The target is a BrnT family toxin from the Microgenomates group: MGGLDQFWQKQLVSIMGFDWNEANQTKNYFKHAVSWQEVEEIFANQPLLILPDQQHSKNEIRYYALGRTNQNKQLLIVFTIRQNLIRVISARNQNKKERQTYAKI

The starting binder is a nanobody, numbered sequentially along its chain: QVQLQESGGGLVQAGGSLRLSCKASGITLSNYDVTWYRQAPGKERELVALIQDDGEITTVDSVKGRFTISRDNVQNTVYLEMNNLKPEDTAVYYCNAEDVLRDLDYWGQGTQVTVSS

Co-folded model of the target and the binder:
Amino acid sequence: MGGLDQFWQKQLVSIMGFDWNEANQTKNYFKHAVSWQEVEEIFANQPLLILPDQQHSKNEIRYYALGRTNQNKQLLIVFTIRQNLIRVISARNQNKKERQTYAKI
Amino acid sequence: QVQLQESGGGLVQAGGSLRLSCKASGITLSNYDVTWYRQAPGKERELVALIQDDGEITTVDSVKGRFTISRDNVQNTVYLEMNNLKPEDTAVYYCNAEDVLRDLDYWGQGTQVTVSS
């Protein structure tokens, strides 16, 4: 179904930035050793794979992204879109299965 | 009811060894990313070692070569083997089990490790 892929891709092109607050800006650094700067980098680097997370989309559509930082750290990002801003829910290093998926893009 | 119970902490002289255990009930740890954190007095909690659900291991540089994380799926337990302990390793050690995609996040109560000189 190409229409569903294009629908959420259109939402992504309207993104104006990131929705950080003090708590979520530092959470992933302390939990996963991933800085908020590294998170932002994956959205500017290629390749980037974004898929909707249909099983965990309660009140908002959740997305997950597989991407890489400027230093080639390979990350998984879970996020939602609020008012045209990316709200990062979680960020961590990719596991082995995710790296295998990412390598095939 | 999910519970994580840490054990194996205590007082040890510098150069000594301890093995911490994180035993889970109510969840199967091999389905989670399991992380040991530590928090020294007056400092922020920091990641020490992580074993992901697929078995991939990450260890921070300050303990690399001295600490080893492992998982026993039969016992539903994750271990932290700590060797060549130093006074700066003194902290409360916490076990965390997380599934980021399912928004599940469980913590133990912590176990004290004290390394005397």
């Amino acid at each position: 179904m190409g229409g569903l892929d294009q629908f959420w891709q259109k939402q992504l092109v309207s993104i104006m930035g990131f929705d950080w607050n003090e708590a979520n800006q530092t959470k992933n650094y302390f939990k996963h050793a991933v800085s908020w700067q590294e998170v932002e980098e994956i959205f500017a680097n290629q390749p980037l794979l974004i898929l909707p997370d249909q099983q965990h989309s309660k009140n908002e559509i959740r997305y997950y992204a597989l991407g890489r930082t400027n230093q080639n750290k390979q990350l998984l990002i879970v996020f939602t879109i609020r008012q045209n801003l990316i709200r990062v829910i979680s960020a961590r290093n990719q596991n082995k299965k995710e790296r295998q998926t990412y390598a095939k893009i | 009811q999910v519970q994580l119970q840490e054990s194996g902490g205590g007082l040890v002289q510098a150069g000594g060894s301890l093995r911490l255990s994180c035993k889970a009930s109510g969840i199967t740890l091999s389905n989670y990313d399991v992380t040991w954190y530590r928090q020294a007095p007056g400092k922020e909690r920091e990641l020490v070692a992580l074993i992901q659900d697929d078995g991939e291991i990450t260890t921070v540089d300050s303990v690399k070569g001295r600490f080893t994380i492992s998982r026993d799926n039969v016992q539903n337990t994750v271990y932290l083997e700590m060797n060549n302990l130093k006074p700066e390793d003194t902290a409360v050690y916490y076990c965390n089990a997380e599934d980021v995609l399912r928004d599940l996040d469980y913590w133990g109560q912590g176990t004290q490790v004290t390394v005397s000189s």

Every structure and every effect on binding described here is computed by a predictive model, not measured.

Should I expect L101G, in the binder's CDR3, to leave binding intact or change it?

Prediction: Change it, for the worse. In the starting design, L101 rests against the target's L76 and hydrogen-bonds through its backbone to the target's H56. With glycine, the model cannot place the binder reliably. Losing the hydrophobic side chain and loosening the loop could both contribute. The starting design remains the incumbent, the best so far.

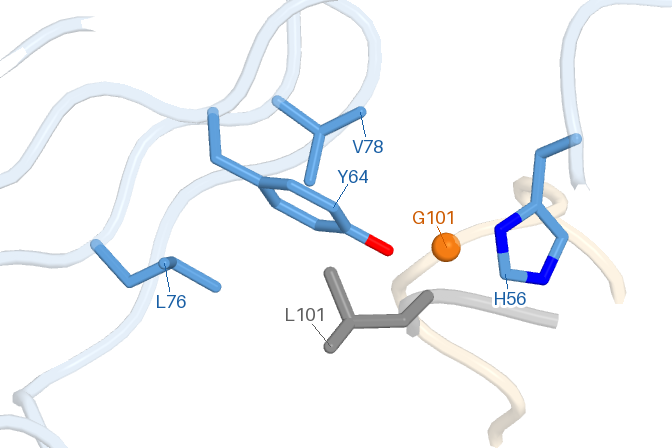
L101G near target residues H56, Y64, L76 and V78, with the old side chain in gray, the new one in orange and the target's residues in blue. Throughout, dashed lines are the polar contacts of just the one model drawn; some don't hold up in repeat predictions, and the text doesn't count them.

Would the Q52L variant, altered in CDR2, bind the target more weakly than the incumbent, or more strongly?

Prediction: More weakly, most likely. The binder's Q52 lies against N95 in a target loop, whereas the leucine variant has no dependable docked position. A branched, purely nonpolar side chain may be a poor match for this polar neighbour. Glutamine stays.

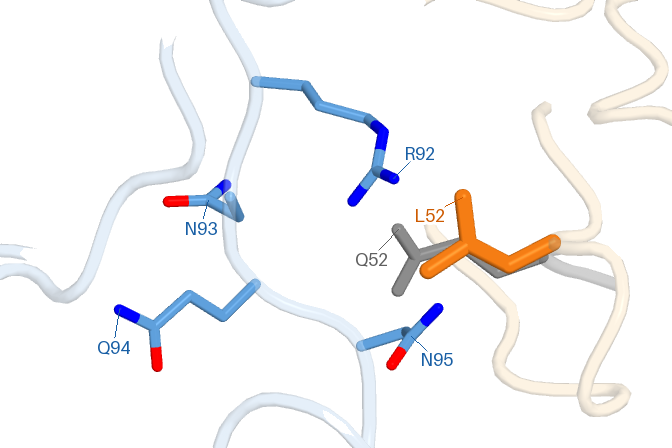
Q52L beside target residues R92, N93, Q94 and N95.

Does D54N, also in CDR2, favour binding or disfavour it?

Prediction: Disfavours it. The binder's D54 touches the target's K96 and hydrogen-bonds to its backbone. Asparagine is almost the same shape, yet leaves the docking uncertain. This suggests that the negative charge matters, as it often does beside the backbone NH groups at the start of a helix. The replacement is dropped.

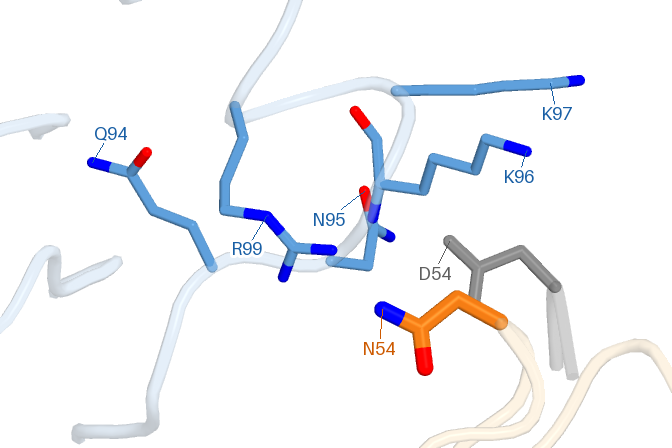
D54N with target residues Q94, N95, K96, K97 and R99.

Does Q52Y disrupt the binder's association with the target?

Prediction: No, association is promoted. Tyrosine keeps glutamine's contact with the target's N95 and also reaches R92, probably because a broad ring can lie along an arginine side chain. Nearby, the binder's D54 gains contact with the target's K97, including a hydrogen bond to its backbone, and the binder's E56 settles against K96. Framework residue E44 loses touch with the target's F30. The Q52Y variant becomes the incumbent.

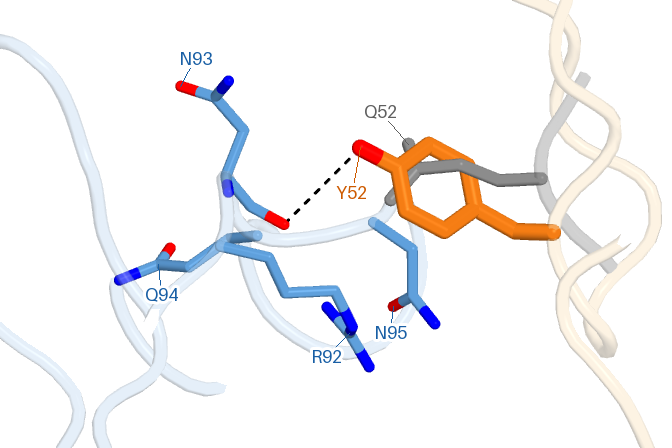
Q52Y alongside target residues R92, N93, Q94 and N95.

Does E98N, in CDR3, raise binding?

Prediction: It doesn't; it lowers it sharply. The binder's E98 forms a salt bridge with K31 and a hydrogen bond with H32, both on a target helix. The asparagine variant yields no trustworthy complex. Shorter and neutral, asparagine cannot make the salt bridge and may not reach the histidine. Glutamate is kept.

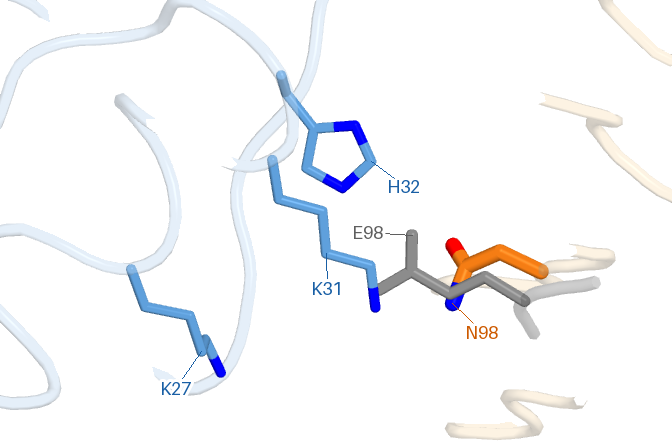
E98N facing target residues K27, K31 and H32.

Should I expect D33N, in CDR1, to leave binding intact or change it?

Prediction: Change it, much for the worse. The binder's D33 makes a salt bridge with R92 on a target strand. Once the acid becomes an amide, the model is unsure where the binder sits. Size barely changes, so the lost charge pairing is a likely cause. The incumbent stands.

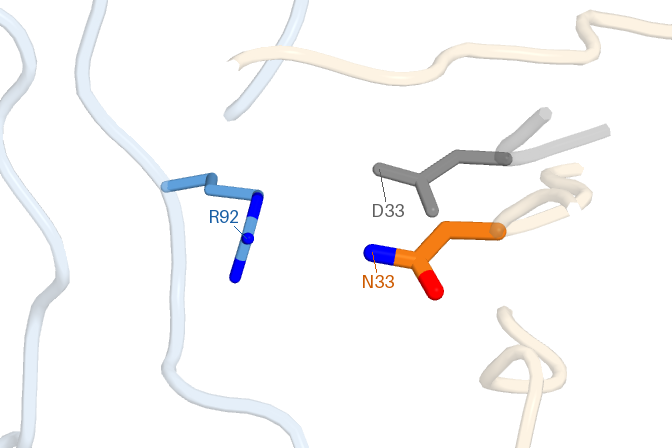
D33N opposite the target's R92.

Would the R102I variant, altered in CDR3, bind more weakly than the incumbent, or more strongly?

Prediction: More strongly, most likely. The incumbent's R102 hydrogen-bonds to the target's Q55, while isoleucine only grazes the target's R62. The gains appear at its neighbours: the binder's V100 makes a backbone hydrogen bond to the target's S90, and D103 comes to rest on the target's I89. A hydrogen bond from the binder's N96 to the target's K31 is lost. Isoleucine, branched close to the backbone, may help shape the loop against the target strand. R102I joins Q52Y in the new incumbent.

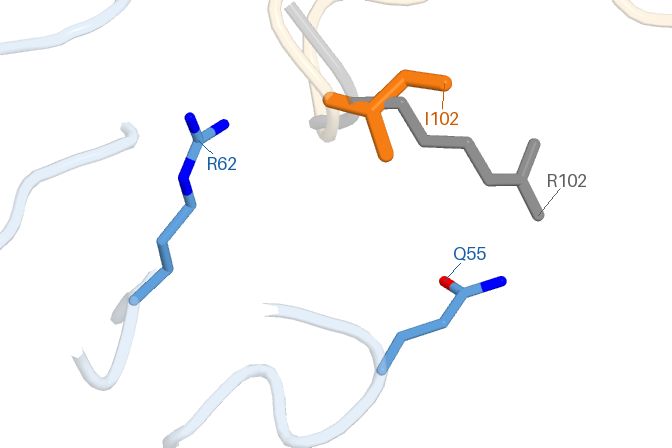
R102I near target residues Q55 and R62.

Does D105R, further along CDR3, favour binding or disfavour it?

Prediction: Strongly disfavours it. Like E98, the binder's D105 pairs with the target's K31. No reliable arrangement emerges with arginine, which presumably turns that attraction into repulsion and adds bulk as well. Aspartate stays.

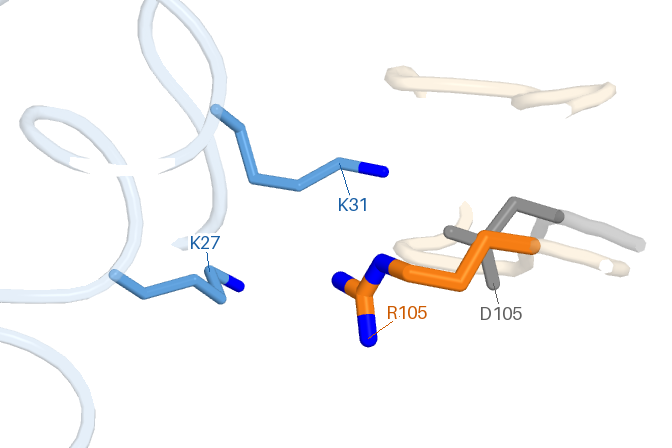
D105R with target residues K27 and K31.

Does I102F disrupt the binder's association with the target?

Prediction: Yes, association is weakened. Where isoleucine merely brushes the target's R62, phenylalanine leans on the target's H56. The binder's N96 regains its hydrogen bond to K31, but V100 loses its backbone bond to S90. This reverses part of the shift seen with R102I, hinting that the seating of the loop matters more than a direct contact from position 102. Isoleucine is retained.

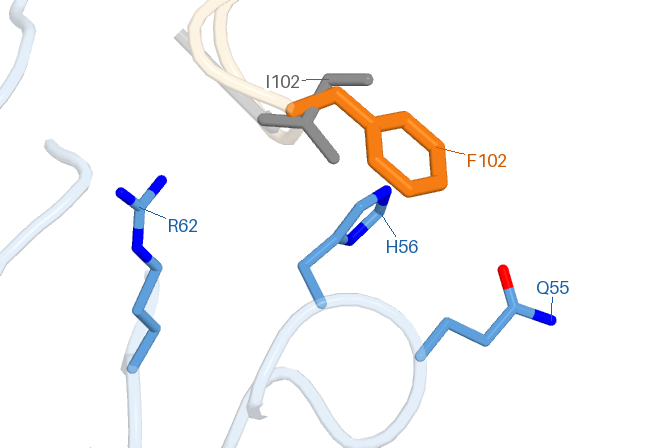
I102F beside target residues Q55, H56 and R62.

Does D33S raise binding?

Prediction: It doesn't; it lowers it greatly. Serine cannot reproduce the salt bridge from the binder's D33 to the target's R92, and the model finds no convincing way to dock the variant. As with asparagine, a neutral polar group seems insufficient here. The incumbent is unchanged.

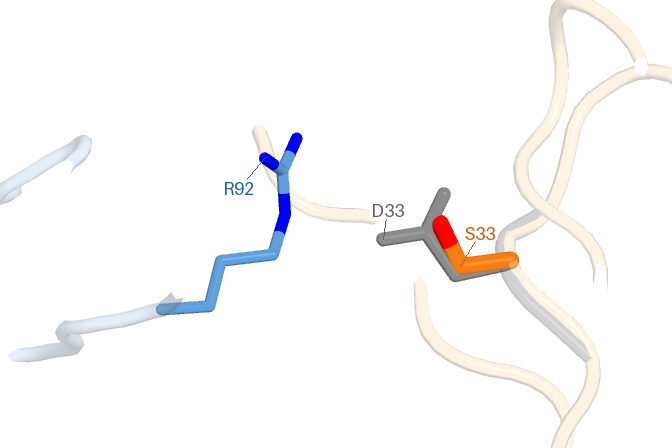
D33S and the target's R92, with the variant laid onto the earlier design's pose.

Should I expect D54L to leave binding intact or change it?

Prediction: Change it, severely for the worse. In the incumbent, D54 nestles against the target's N95 and K97 and hydrogen-bonds to the backbone of K96 and K97. With leucine, the binder's placement becomes doubtful. A hydrocarbon side chain cannot accept hydrogen bonds, so it would probably cover those backbone groups without satisfying them. Aspartate remains.

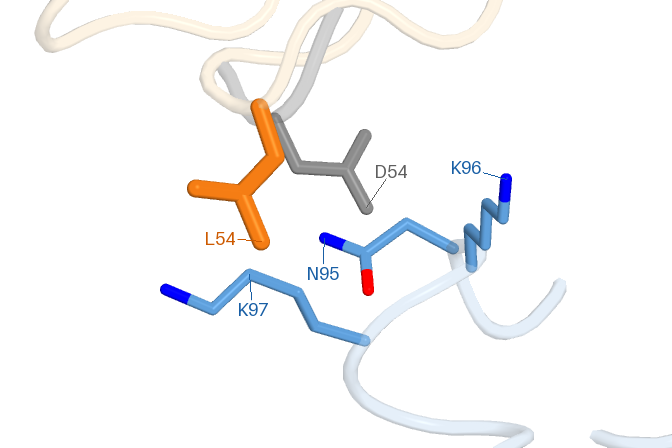
D54L near target residues N95, K96 and K97, with the variant laid onto the earlier design's pose.

Would the Y52R variant bind more weakly than the incumbent, or more strongly?

Prediction: Far more weakly, most likely. The binder's Y52 lies across the target's R92 and N95 and, in this incumbent, hydrogen-bonds to the backbone of N93. The arginine variant has no well-defined bound position. It gives up the ring and would bring a positive charge close to R92, either of which could hurt. Tyrosine stays.

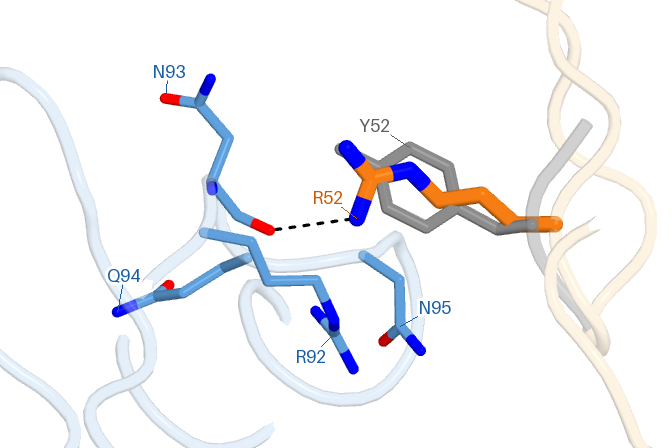
Y52R with target residues R92, N93, Q94 and N95.

Does L101F favour binding or disfavour it?

Prediction: Favours it. The incumbent's L101 only skims the target's D53, R62, L76 and V78. Phenylalanine sits firmly against Y64, L76 and V78, and its backbone hydrogen-bonds to R62. The larger ring seems to fill a hydrophobic patch on the target's strands that leucine covers loosely and glycine could not cover at all. The incumbent now carries Q52Y, L101F and R102I.

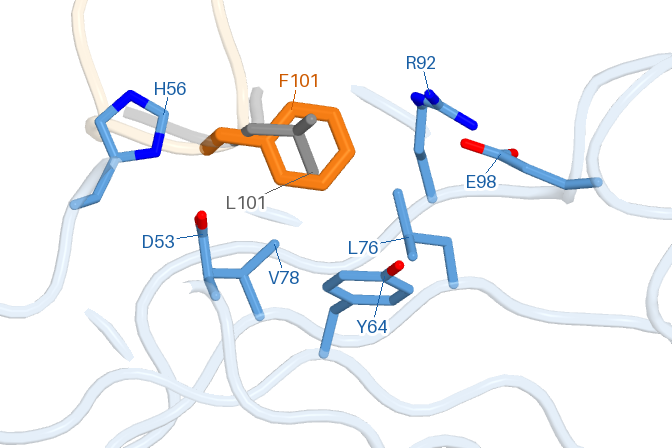
L101F among target residues D53, H56, Y64, L76, V78, R92 and E98.

Does D33E disrupt the binder's association with the target?

Prediction: Yes, association is badly disrupted. Glutamate preserves aspartate's salt bridge with the target's R92 and even presses against that residue, so the contacts do not explain the loss. The extra methylene may strain a closely fitted spot. Taken with the asparagine and serine rounds, this suggests that position 33 needs both the charge and the short reach of aspartate, which is kept.

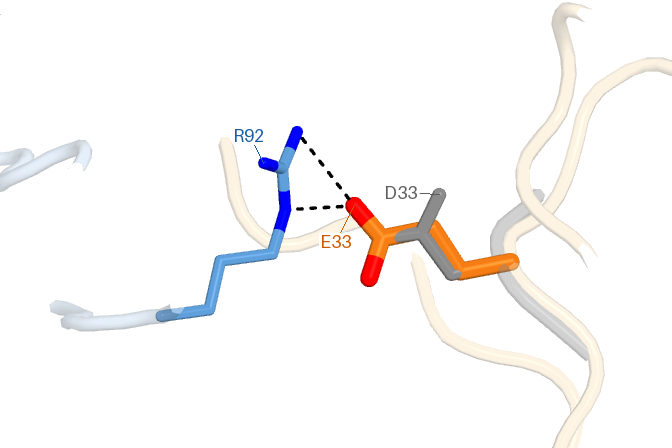
D33E facing the target's R92.

Does I102D raise binding?

Prediction: It doesn't; it lowers it. The incumbent's I102 now touches the target's H56, and aspartate does too. As in the I102F round, the binder's N96 recovers its hydrogen bond to the target's K31 while V100 loses its backbone bond to S90. Such different side chains causing the same trade supports the idea that isoleucine acts through the shape of the loop. The replacement is not kept.

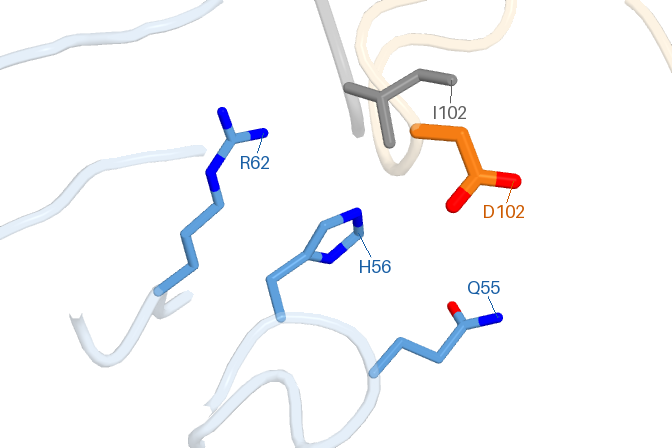
I102D next to target residues Q55, H56 and R62.

Should I expect Y52D to leave binding intact or change it?

Prediction: Change it, greatly for the worse. Tyrosine covers the target's R92 and N95, but aspartate hardly reaches N95. The binder's D54 also shifts, gaining a salt bridge with the target's K97 but losing its contact with N95 and its hydrogen bonds to the K96 and K97 backbone. The ring therefore seems to help seat its CDR2 neighbour, a job that a small acid cannot do even near positive target residues. The incumbent holds.

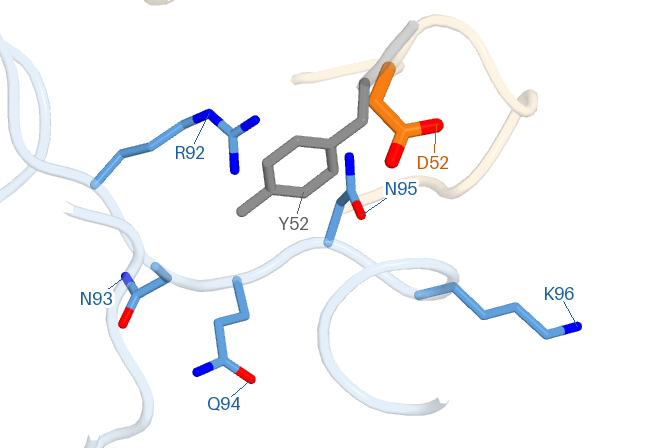
Y52D with target residues R92, N93, Q94, N95 and K96.

Would the D103Y variant, altered in CDR3, bind more weakly than the incumbent, or more strongly?

Prediction: Much more weakly, most likely. The incumbent's D103 forms a salt bridge with the target's K27 and rests on I89. Tyrosine touches both but cannot pair charges, and the binder's V100 no longer lies against the target's S90. Added bulk apparently does not make up for the salt bridge and may nudge the loop aside. Aspartate stays.

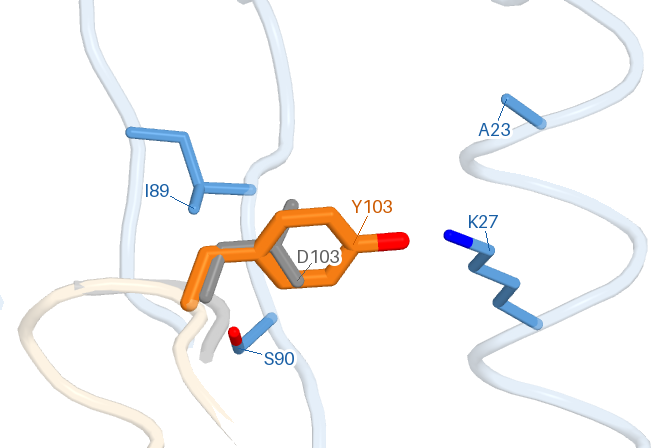
D103Y near target residues A23, K27, I89 and S90.

The best design overall carries Q52Y, L101F and R102I. It has a confidently modelled interface and is predicted to bind far better than the starting nanobody.

Its sequence is: QVQLQESGGGLVQAGGSLRLSCKASGITLSNYDVTWYRQAPGKERELVALIYDDGEITTVDSVKGRFTISRDNVQNTVYLEMNNLKPEDTAVYYCNAEDVFIDLDYWGQGTQVTVSS

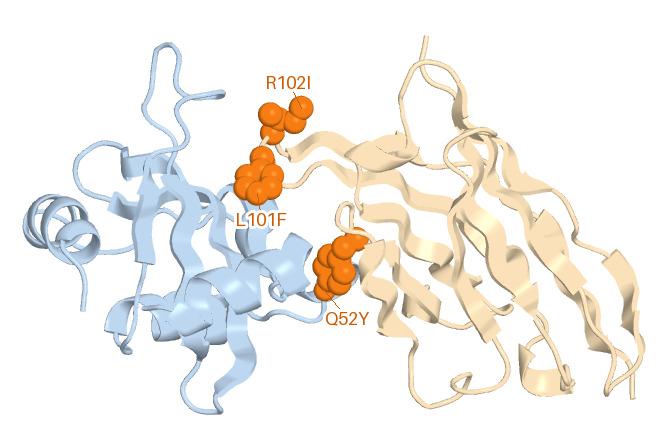
The final complex, with the target in pale blue, the binder in pale orange and the side chains that differ from the start as orange spheres.

What does this target want from a binder?

The predictions favour acidic side chains placed precisely against its basic surface. The binder's D33 pairs with the target's R92, E98 with K31 and H32, D105 with K31, and D103 with K27, while D54 meets the backbone of K96 and K97. The binder's E56 also pairs with the target's R99, Y37 bonds to the backbone of K31, and V100 lies against S90 and R92, though no round tests these positions directly.

Among those charges, the predictions favour aromatic rings at binder positions 52 and 101: tyrosine over the target's R92 and N95, and phenylalanine on the patch formed by Y64, L76 and V78. At position 102 they prefer isoleucine to arginine, phenylalanine or aspartate, apparently because it lets V100 bond to the target's S90.

They argue against neutralising the tested acids, reversing the charge at 105, lengthening D33, stripping the side chain from 101, and putting leucine or a charged residue at 52.